# Nanobody variants against the FKBP domain of Arabidopsis FKBP15-1

The starting design is a 116-residue nanobody modelled on the FKBP-type domain of FKBP15-1, a peptidyl-prolyl cis-trans isomerase from Arabidopsis thaliana. All structures and binding outcomes here are computer predictions, not measurements.

Target sequence: GDKIKVHYRGKLTDGTVFDSSFERGDPIEFELGTGQVIPGWDQGLLGACVGEKRKLKIPSKLGYGDNGSPPKIPGGATLIFDTELVAVN

Starting nanobody: QLQLVESGGGLVQAGGSMRLSCAASGSTITYTMGWHRQAPGKQRELVAAIAEDSTYYDDSVKGRFTISRDNTKNTVYLQMNSLKVEDTAVYYCARTLPYPFRGEYWGQGTQVTVSS

A model of the two together, with the target as the first chain:
């Protein structure tokens, strides 16, 4: 339920980067565990501490599913996120 | 508040052309933008999408429709050529939330009717 700020780099299993907050210079902010983000994030970031880095390997059912999020994320894609927890508010 | 306002729809004869516009207001960040359509009795389907450096088109519209973006006007376009009666639908502009968020912001839609 806490609001957290996270830097991330997202890629497909072939190494293709589809998004990165590091290049924007702004971490994203959301309420953990509330369904604002894909389930793999809500589950994968539980218990993280400020400064902690986590690598999340997210199967499609916990990501964007069979439909994906074209053009960047195809249907059925496994997602790899490198994350860094920046703040808990 | 983010708002998406579609325009450019209407009645057109088969074989004709039409350009839809989607003006975004409220805030401006880099997103995936898309056009979806919903024909009577069918589910809403993704027609075209544009991200910073890539595009997507449904097979039913490849070669006929072109999605484009004018960042200075904060506007996304759908150029529709060689229109067919089966292209008749309400066309919705959508802004996909940044990853890893899920969901989209939707416009109100604009009716496109293709007559033979």
């Amino acid at each position: 339920g806490d609001k957290i700020k996270v830097h991330y780099r997202g890629k497909l299993t072939d190494g293709t980067v589809f998004d990165s907050s590091f290049e924007r210079g702004d971490p994203i902010e959301f309420e953990l565990g509330t369904g604002q983000v894909i389930p793999g994030w809500d589950q994968g970031l539980l218990g993280a501490c400020v400064g902690e880095k986590r690598k999340l390997k997210i199967p499609s059912k916990l990501g964007y599913g069979d439909n994906g999020s074209p053009p960047k994320i195809p249907g059925g894609a496994t997602l790899i996120f490198d994350t860094e927890l920046v703040a808990v508010n | 508040q983010l708002q998406l306002v579609e325009s450019g729809g209407g009645l057109v004869q088969a074989g004709g052309s039409m350009r839809l516009s989607c003006a975004a207001s409220g805030s401006t960040i880099t997103y995936t933008m898309g056009w979806h359509r919903q024909a009577p009795g069918k589910q809403r389907e993704l027609v075209a999408a544009i991200a910073e450096d890539s595009t997507y088109y449904d097979d039913s519209v490849k070669g006929r429709f072109t999605i484009s973006r004018d960042n200075t006007k904060n506007t996304v376009y759908l150029q529709m050529n060689s229109l067919k009666v089966e292209d008749t639908a309400v066309y919705y502009c959508a802004r996909t939330l940044p990853y890893p968020f899920r969901g989209e912001y939707w416009g109100q839609g604009t009716q496109v009717t293709v007559s033979s």

Numbering runs sequentially along each chain, without an antibody scheme.

The binder's CDR3 occupies a largely hydrophobic pocket. Y99 lies against target F18, Y64 and I73, P100 reaches target W41, and F101 meets target I28, F30 and V37. The backbone from Y99 to R102 hydrogen-bonds to target Y8, Q36, I38 and Y64. Nearby, binder L46, A51, S54 and Y56 cover the target's P70–P71–K72 loop, and binder D53 forms a salt bridge with that lysine.

## D53→E and P100→A

All told, this mutant is predicted to bind far more weakly than the start. It has no reliable pose. Alanine removes the ring that sits among target Y8, I28 and W41, a plausible cost, but lengthening the acid paired with target K72 may also matter.

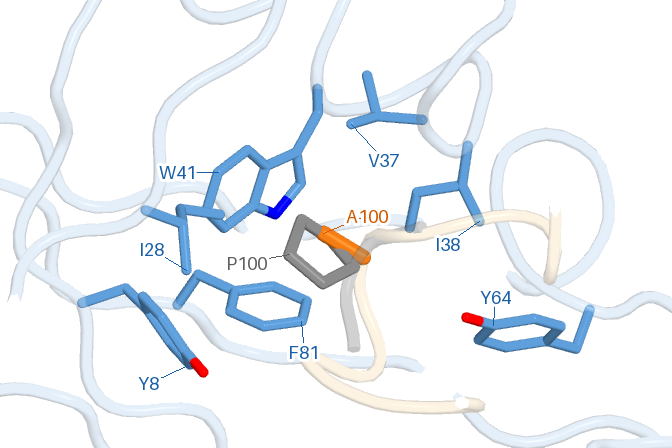
P100→A among target Y8, I28 and W41, with the old side chain gray, the new one orange and target residues blue. Only one of the repeated predictions is pictured each time, with dashes for its possible hydrogen bonds; the text counts only contacts that most of the models share.

## A49→W and T96→N

With A49→W and T96→N, predicted binding gets worse. Originally, A49 only grazes target P70 and P71, and T96 grazes target S69. Tryptophan may crowd the prolines, though the mutant's placement is too uncertain to tell.

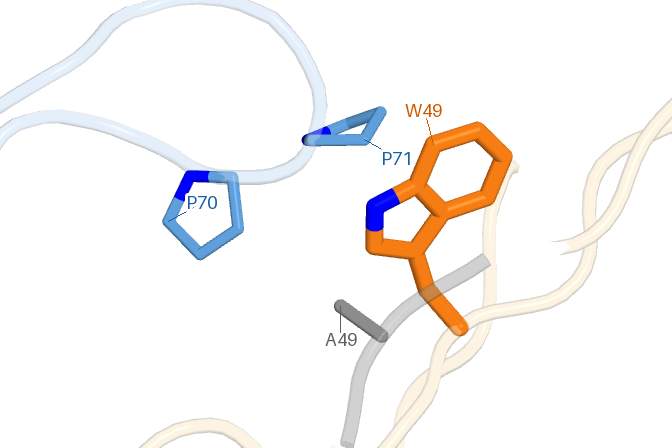
A49→W beside target P70 and P71.

## T32→Y and A49→I

These mutations render the modelled binder less sticky toward the target. Both enlarge residues at the edge of target P70 and P71. Space there may be limited, but no dependable pose confirms it.

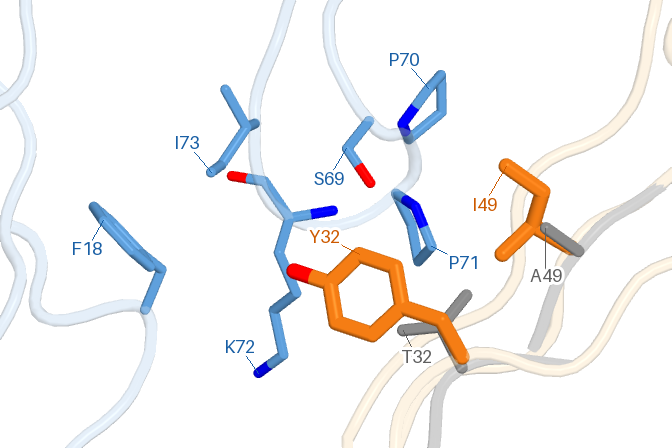
T32→Y and A49→I, laid onto the earlier pose, near target P70 and P71.

## Y56→N and F101→H

This pair yields a binder expected to grip less firmly than the running best. Y56 covers target P70 and P71, while F101 meets target I28, F30 and V37. The new contacts are unresolved, but more polar replacements probably suit these nonpolar surfaces less well.

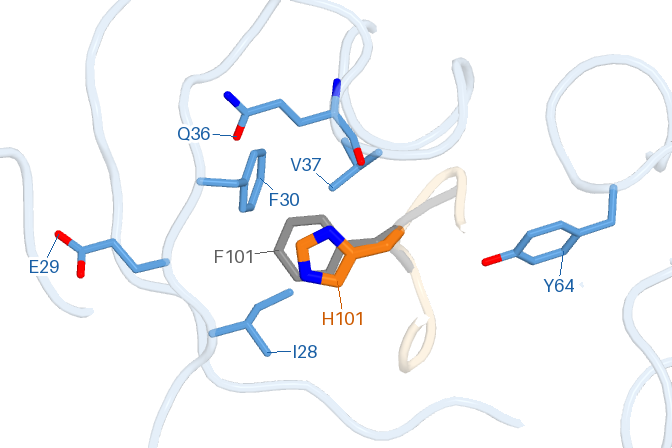
F101→H near target I28, F30 and V37.

## E52→D and R102→L

The mutant is computed to bind more strongly and becomes the running best. E52 has no steady contact, whereas D52 takes over the salt bridge to target K72 from binder D53. L102 gives up arginine's contacts with target G35 and P39, keeps the backbone bond to Q36 and the packing against V37 and I38, and adds Y64. Leucine plausibly suits this hydrophobic patch, though either mutation could supply the gain.

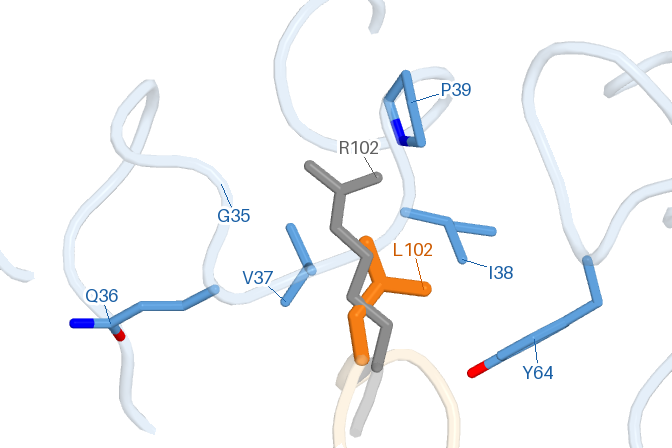
R102→L beside target Q36, V37, I38 and Y64.

## Y99→N and P100→V

Quick pass on Y99→N with P100→V: it seems to hurt predicted binding badly. No clear pose emerges. Two rings leave the pocket at once, one from target F18 and one from target W41, so their effects cannot be separated.

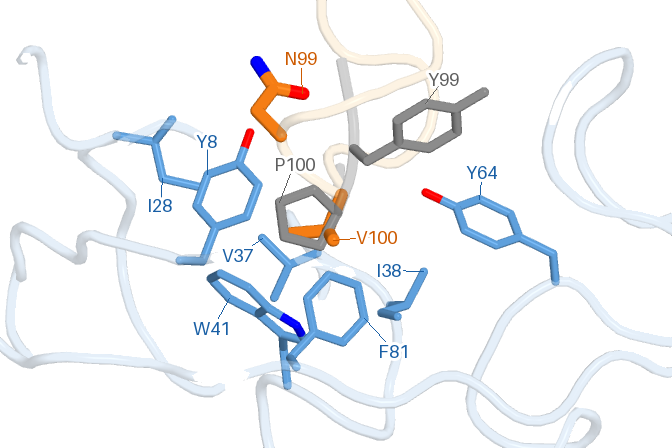
P100→V and Y99→N near target Y8, W41 and Y64.

## T55→D and P100→Q

All told, this variant binds more weakly in the model. Binder position 55 only brushes target P71, before and after. Q100 hydrogen-bonds to the backbone of target Q36 and V37 but lacks proline's contacts with Y8, I28 and W41. The pose shifts, bringing CDR1 against target R24 and D26 and breaking the salt bridge to K72. The new contacts apparently do not compensate.

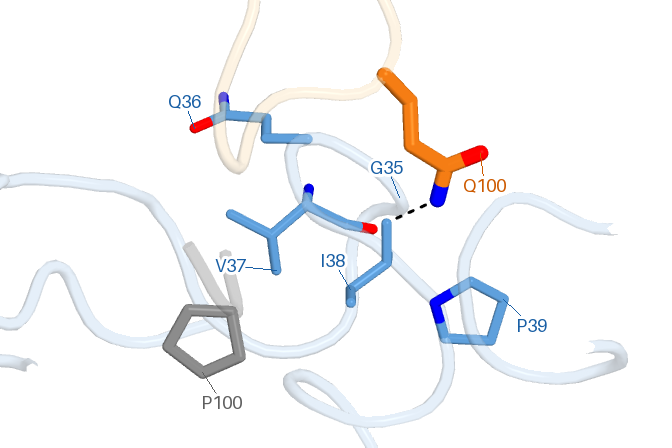
P100→Q near target Q36, V37 and I38, with the old binder laid onto the new pose.

## D52→E and Y56→V

When it comes to D52→E and Y56→V, computed binding gets much worse. The mutant cannot be placed reliably. It restores a glutamate that earlier made no salt bridge and removes the ring covering target P70 and P71, and either could be costly.

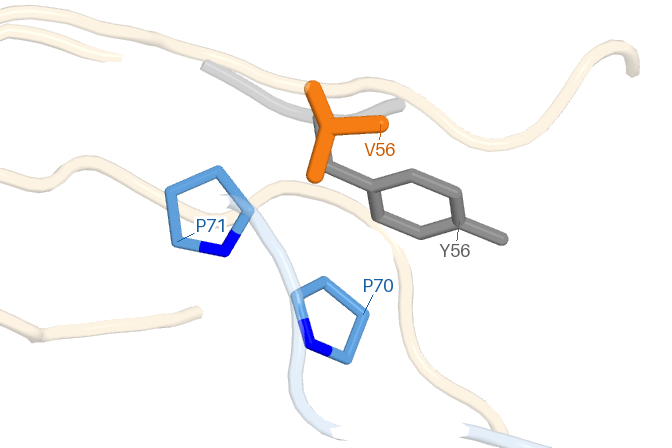
Y56→V beside target P70 and P71.

## T32→Y and F101→Y

The two tyrosines make the binder far less sticky in the prediction. The pose is uncertain. An added hydroxyl may fit poorly where F101 meets target I28 and V37, but T32→Y, beside the target's prolines, also appears in an earlier unfavorable mutant.

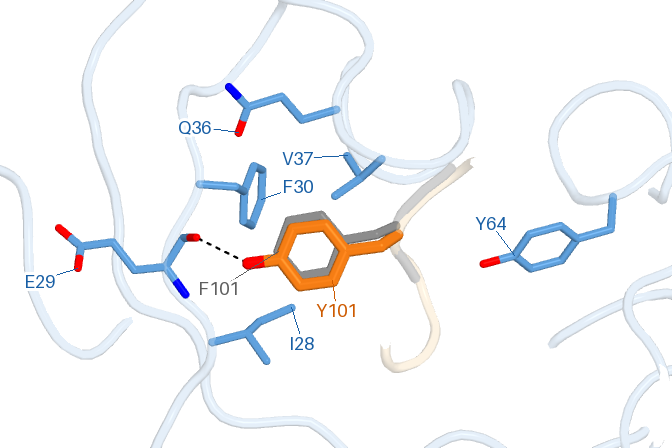
F101→Y near target I28, F30 and V37.

## T32→I and A51→L

T32→I with A51→L yields a binder predicted to grip more firmly, and both are carried forward. L51, like alanine, rests on target P71 and K72, while I32 skims S69 through P71 of the target. Binder S54 gains contact with target K72, although the D52 salt bridge and F101's contact with target Q36 disappear. Extra nonpolar surface against the loop may explain the improvement.

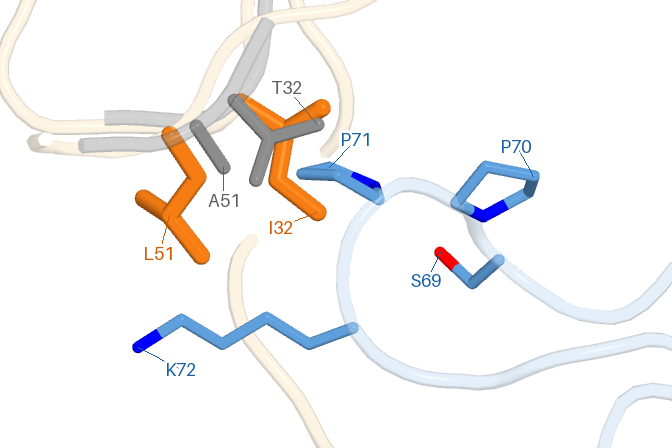
A51→L and T32→I along target S69, P70, P71 and K72.

## L51→V and F101→L

This mutant is expected to bind far less strongly than the running best. V51 loses target K72 and scarcely reaches P71, while L101 loses target I28 and the backbone bond to Y64. Binder S54 and Y56 also shed loop contacts, suggesting that both patches loosen despite a few gains elsewhere.

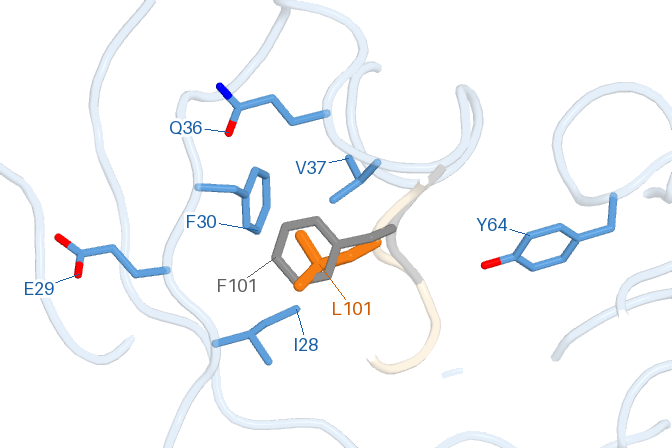
F101→L near target I28, F30, V37 and Y64.

## L51→V and F101→V

A quick look at the double valine: it seems to hurt modelled binding severely. There is no trustworthy pose, but the shorter side chains may fall short of target P71 and K72 at one site and target I28 and F30 at the other.

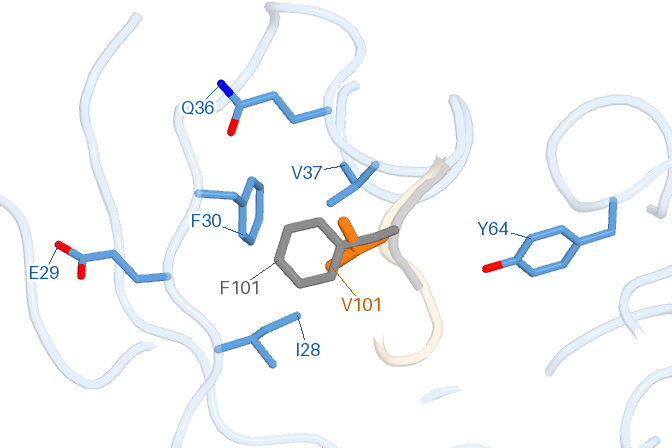
F101→V near target I28, F30 and V37.

## A49→F and S54→W

Overall, this variant is predicted to bind far more weakly. Large aromatics replace small residues facing the target's P70–K72 loop. Crowding would fit all three enlargements of binder A49, but it remains an inference without a settled pose.

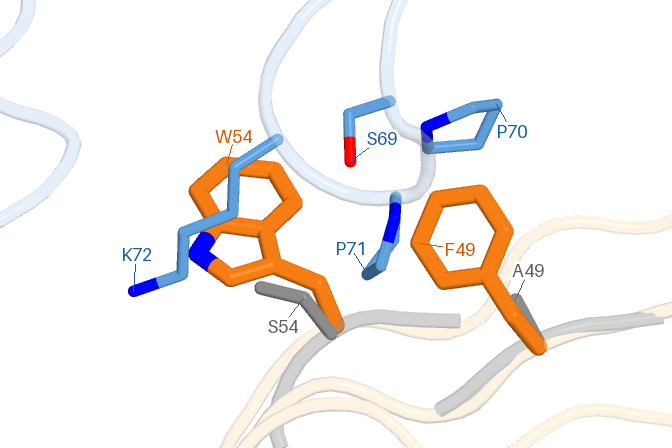
S54→W and A49→F, laid onto the earlier pose, beside target P70, P71 and K72.

## L97→E and Y99→S

With L97→E and Y99→S, predicted binding gets much better, making this the running best. L97 has no steady contact, and E97 only brushes target S69. S99 keeps target F18 and Y64 but gives up tyrosine's contacts with Y8, S69, K72 and I73. The D52 salt bridge returns, while binder P100 and F101 lose some packing. Serine might ease CDR3's fit, but the contacts do not explain so large a gain.

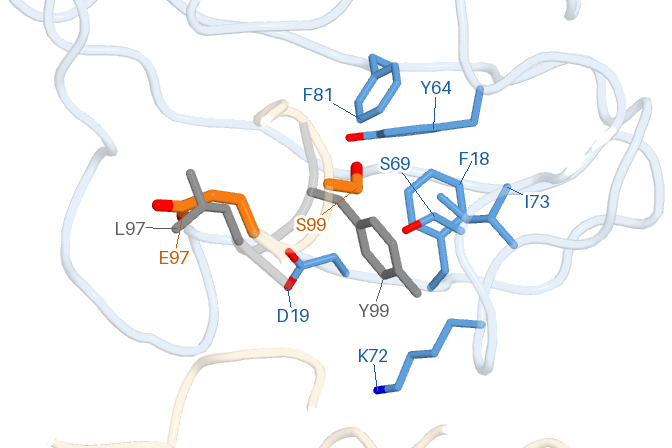
Y99→S and L97→E near target F18, Y64 and S69.

## S54→E and S99→I

These mutations leave the modelled binder less sticky. I99 adds contacts with target K72, I73 and F81, and E54 pairs with target K72. However, binder D52 loses its bridge and P100 loses its packing against target Y8. The salt bridge is only exchanged, and extra bulk may disturb the proline's seating.

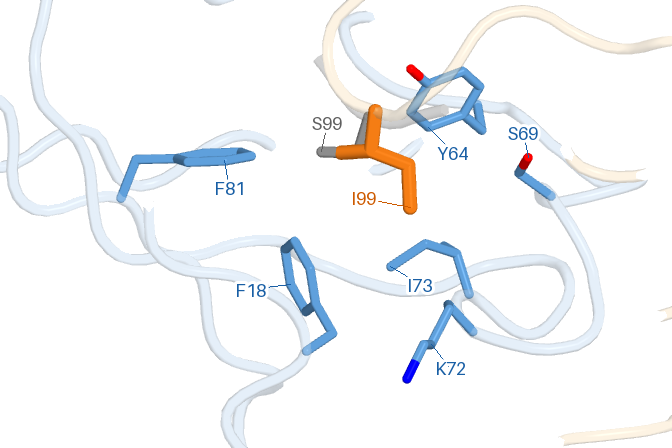
S99→I among target F18, Y64, I73 and F81.

## S54→V and F101→T

This pair yields a binder computed to grip less firmly than the running best. V54 retains serine's contacts with target P71 and K72. T101 keeps the backbone bond to target Y64 but loses the packing against I28 and V37, which seems the likelier cost.

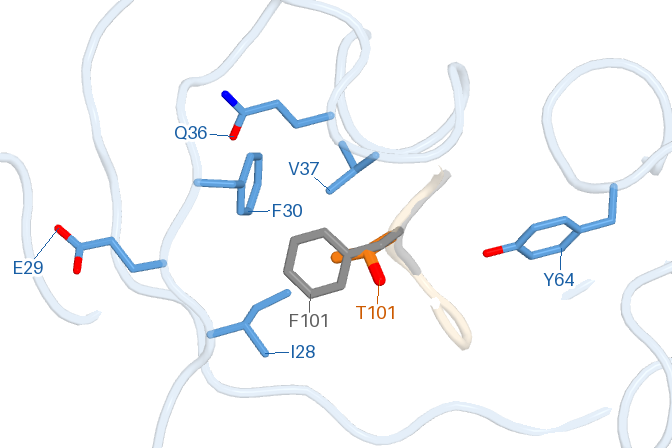
F101→T near target I28, V37 and Y64.

## The final design and what the target wants

The overall best carries T32→I, A51→L, E52→D, L97→E, Y99→S and R102→L. It is predicted to bind far better than the start, with a confidently modelled interface.

Final sequence: QLQLVESGGGLVQAGGSMRLSCAASGSTITYIMGWHRQAPGKQRELVAAILDDSTYYDDSVKGRFTISRDNTKNTVYLQMNSLKVEDTAVYYCARTEPSPFLGEYWGQGTQVTVSS

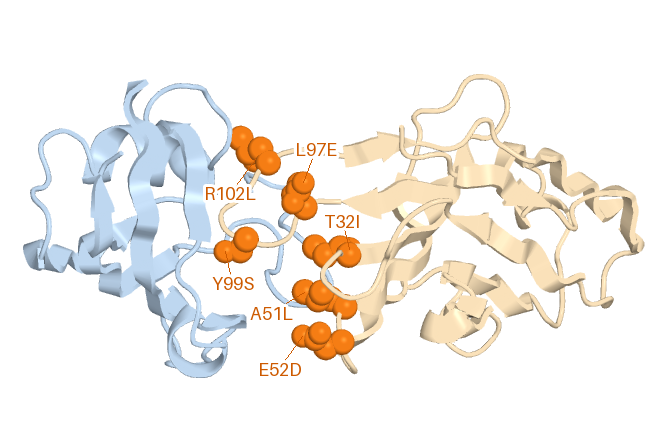
The final complex, with the target pale blue, the binder pale orange and side chains that differ from the start as orange spheres.

Every mutant changes two residues, so preferences at single positions are inferences. In the pocket, the predictions favor binder P100 against target Y8, I28 and W41, F101 against target I28 and V37, and L102 against target V37, I38 and Y64. This stretch also supplies backbone hydrogen bonds to target Q36, I38 and Y64. Just before it, a small serine at 99 is favored in combination with glutamate at 97.

Along the target's P70–K72 loop, the predictions favor nonpolar cover from binder I32, L46, L51 and Y56, a small S54, and D52 within reach of the lysine.

They disfavor every tested mutant that replaces binder P100, F101 or Y56, enlarges A49 or S54, shortens L51 to valine, or puts tyrosine at 32.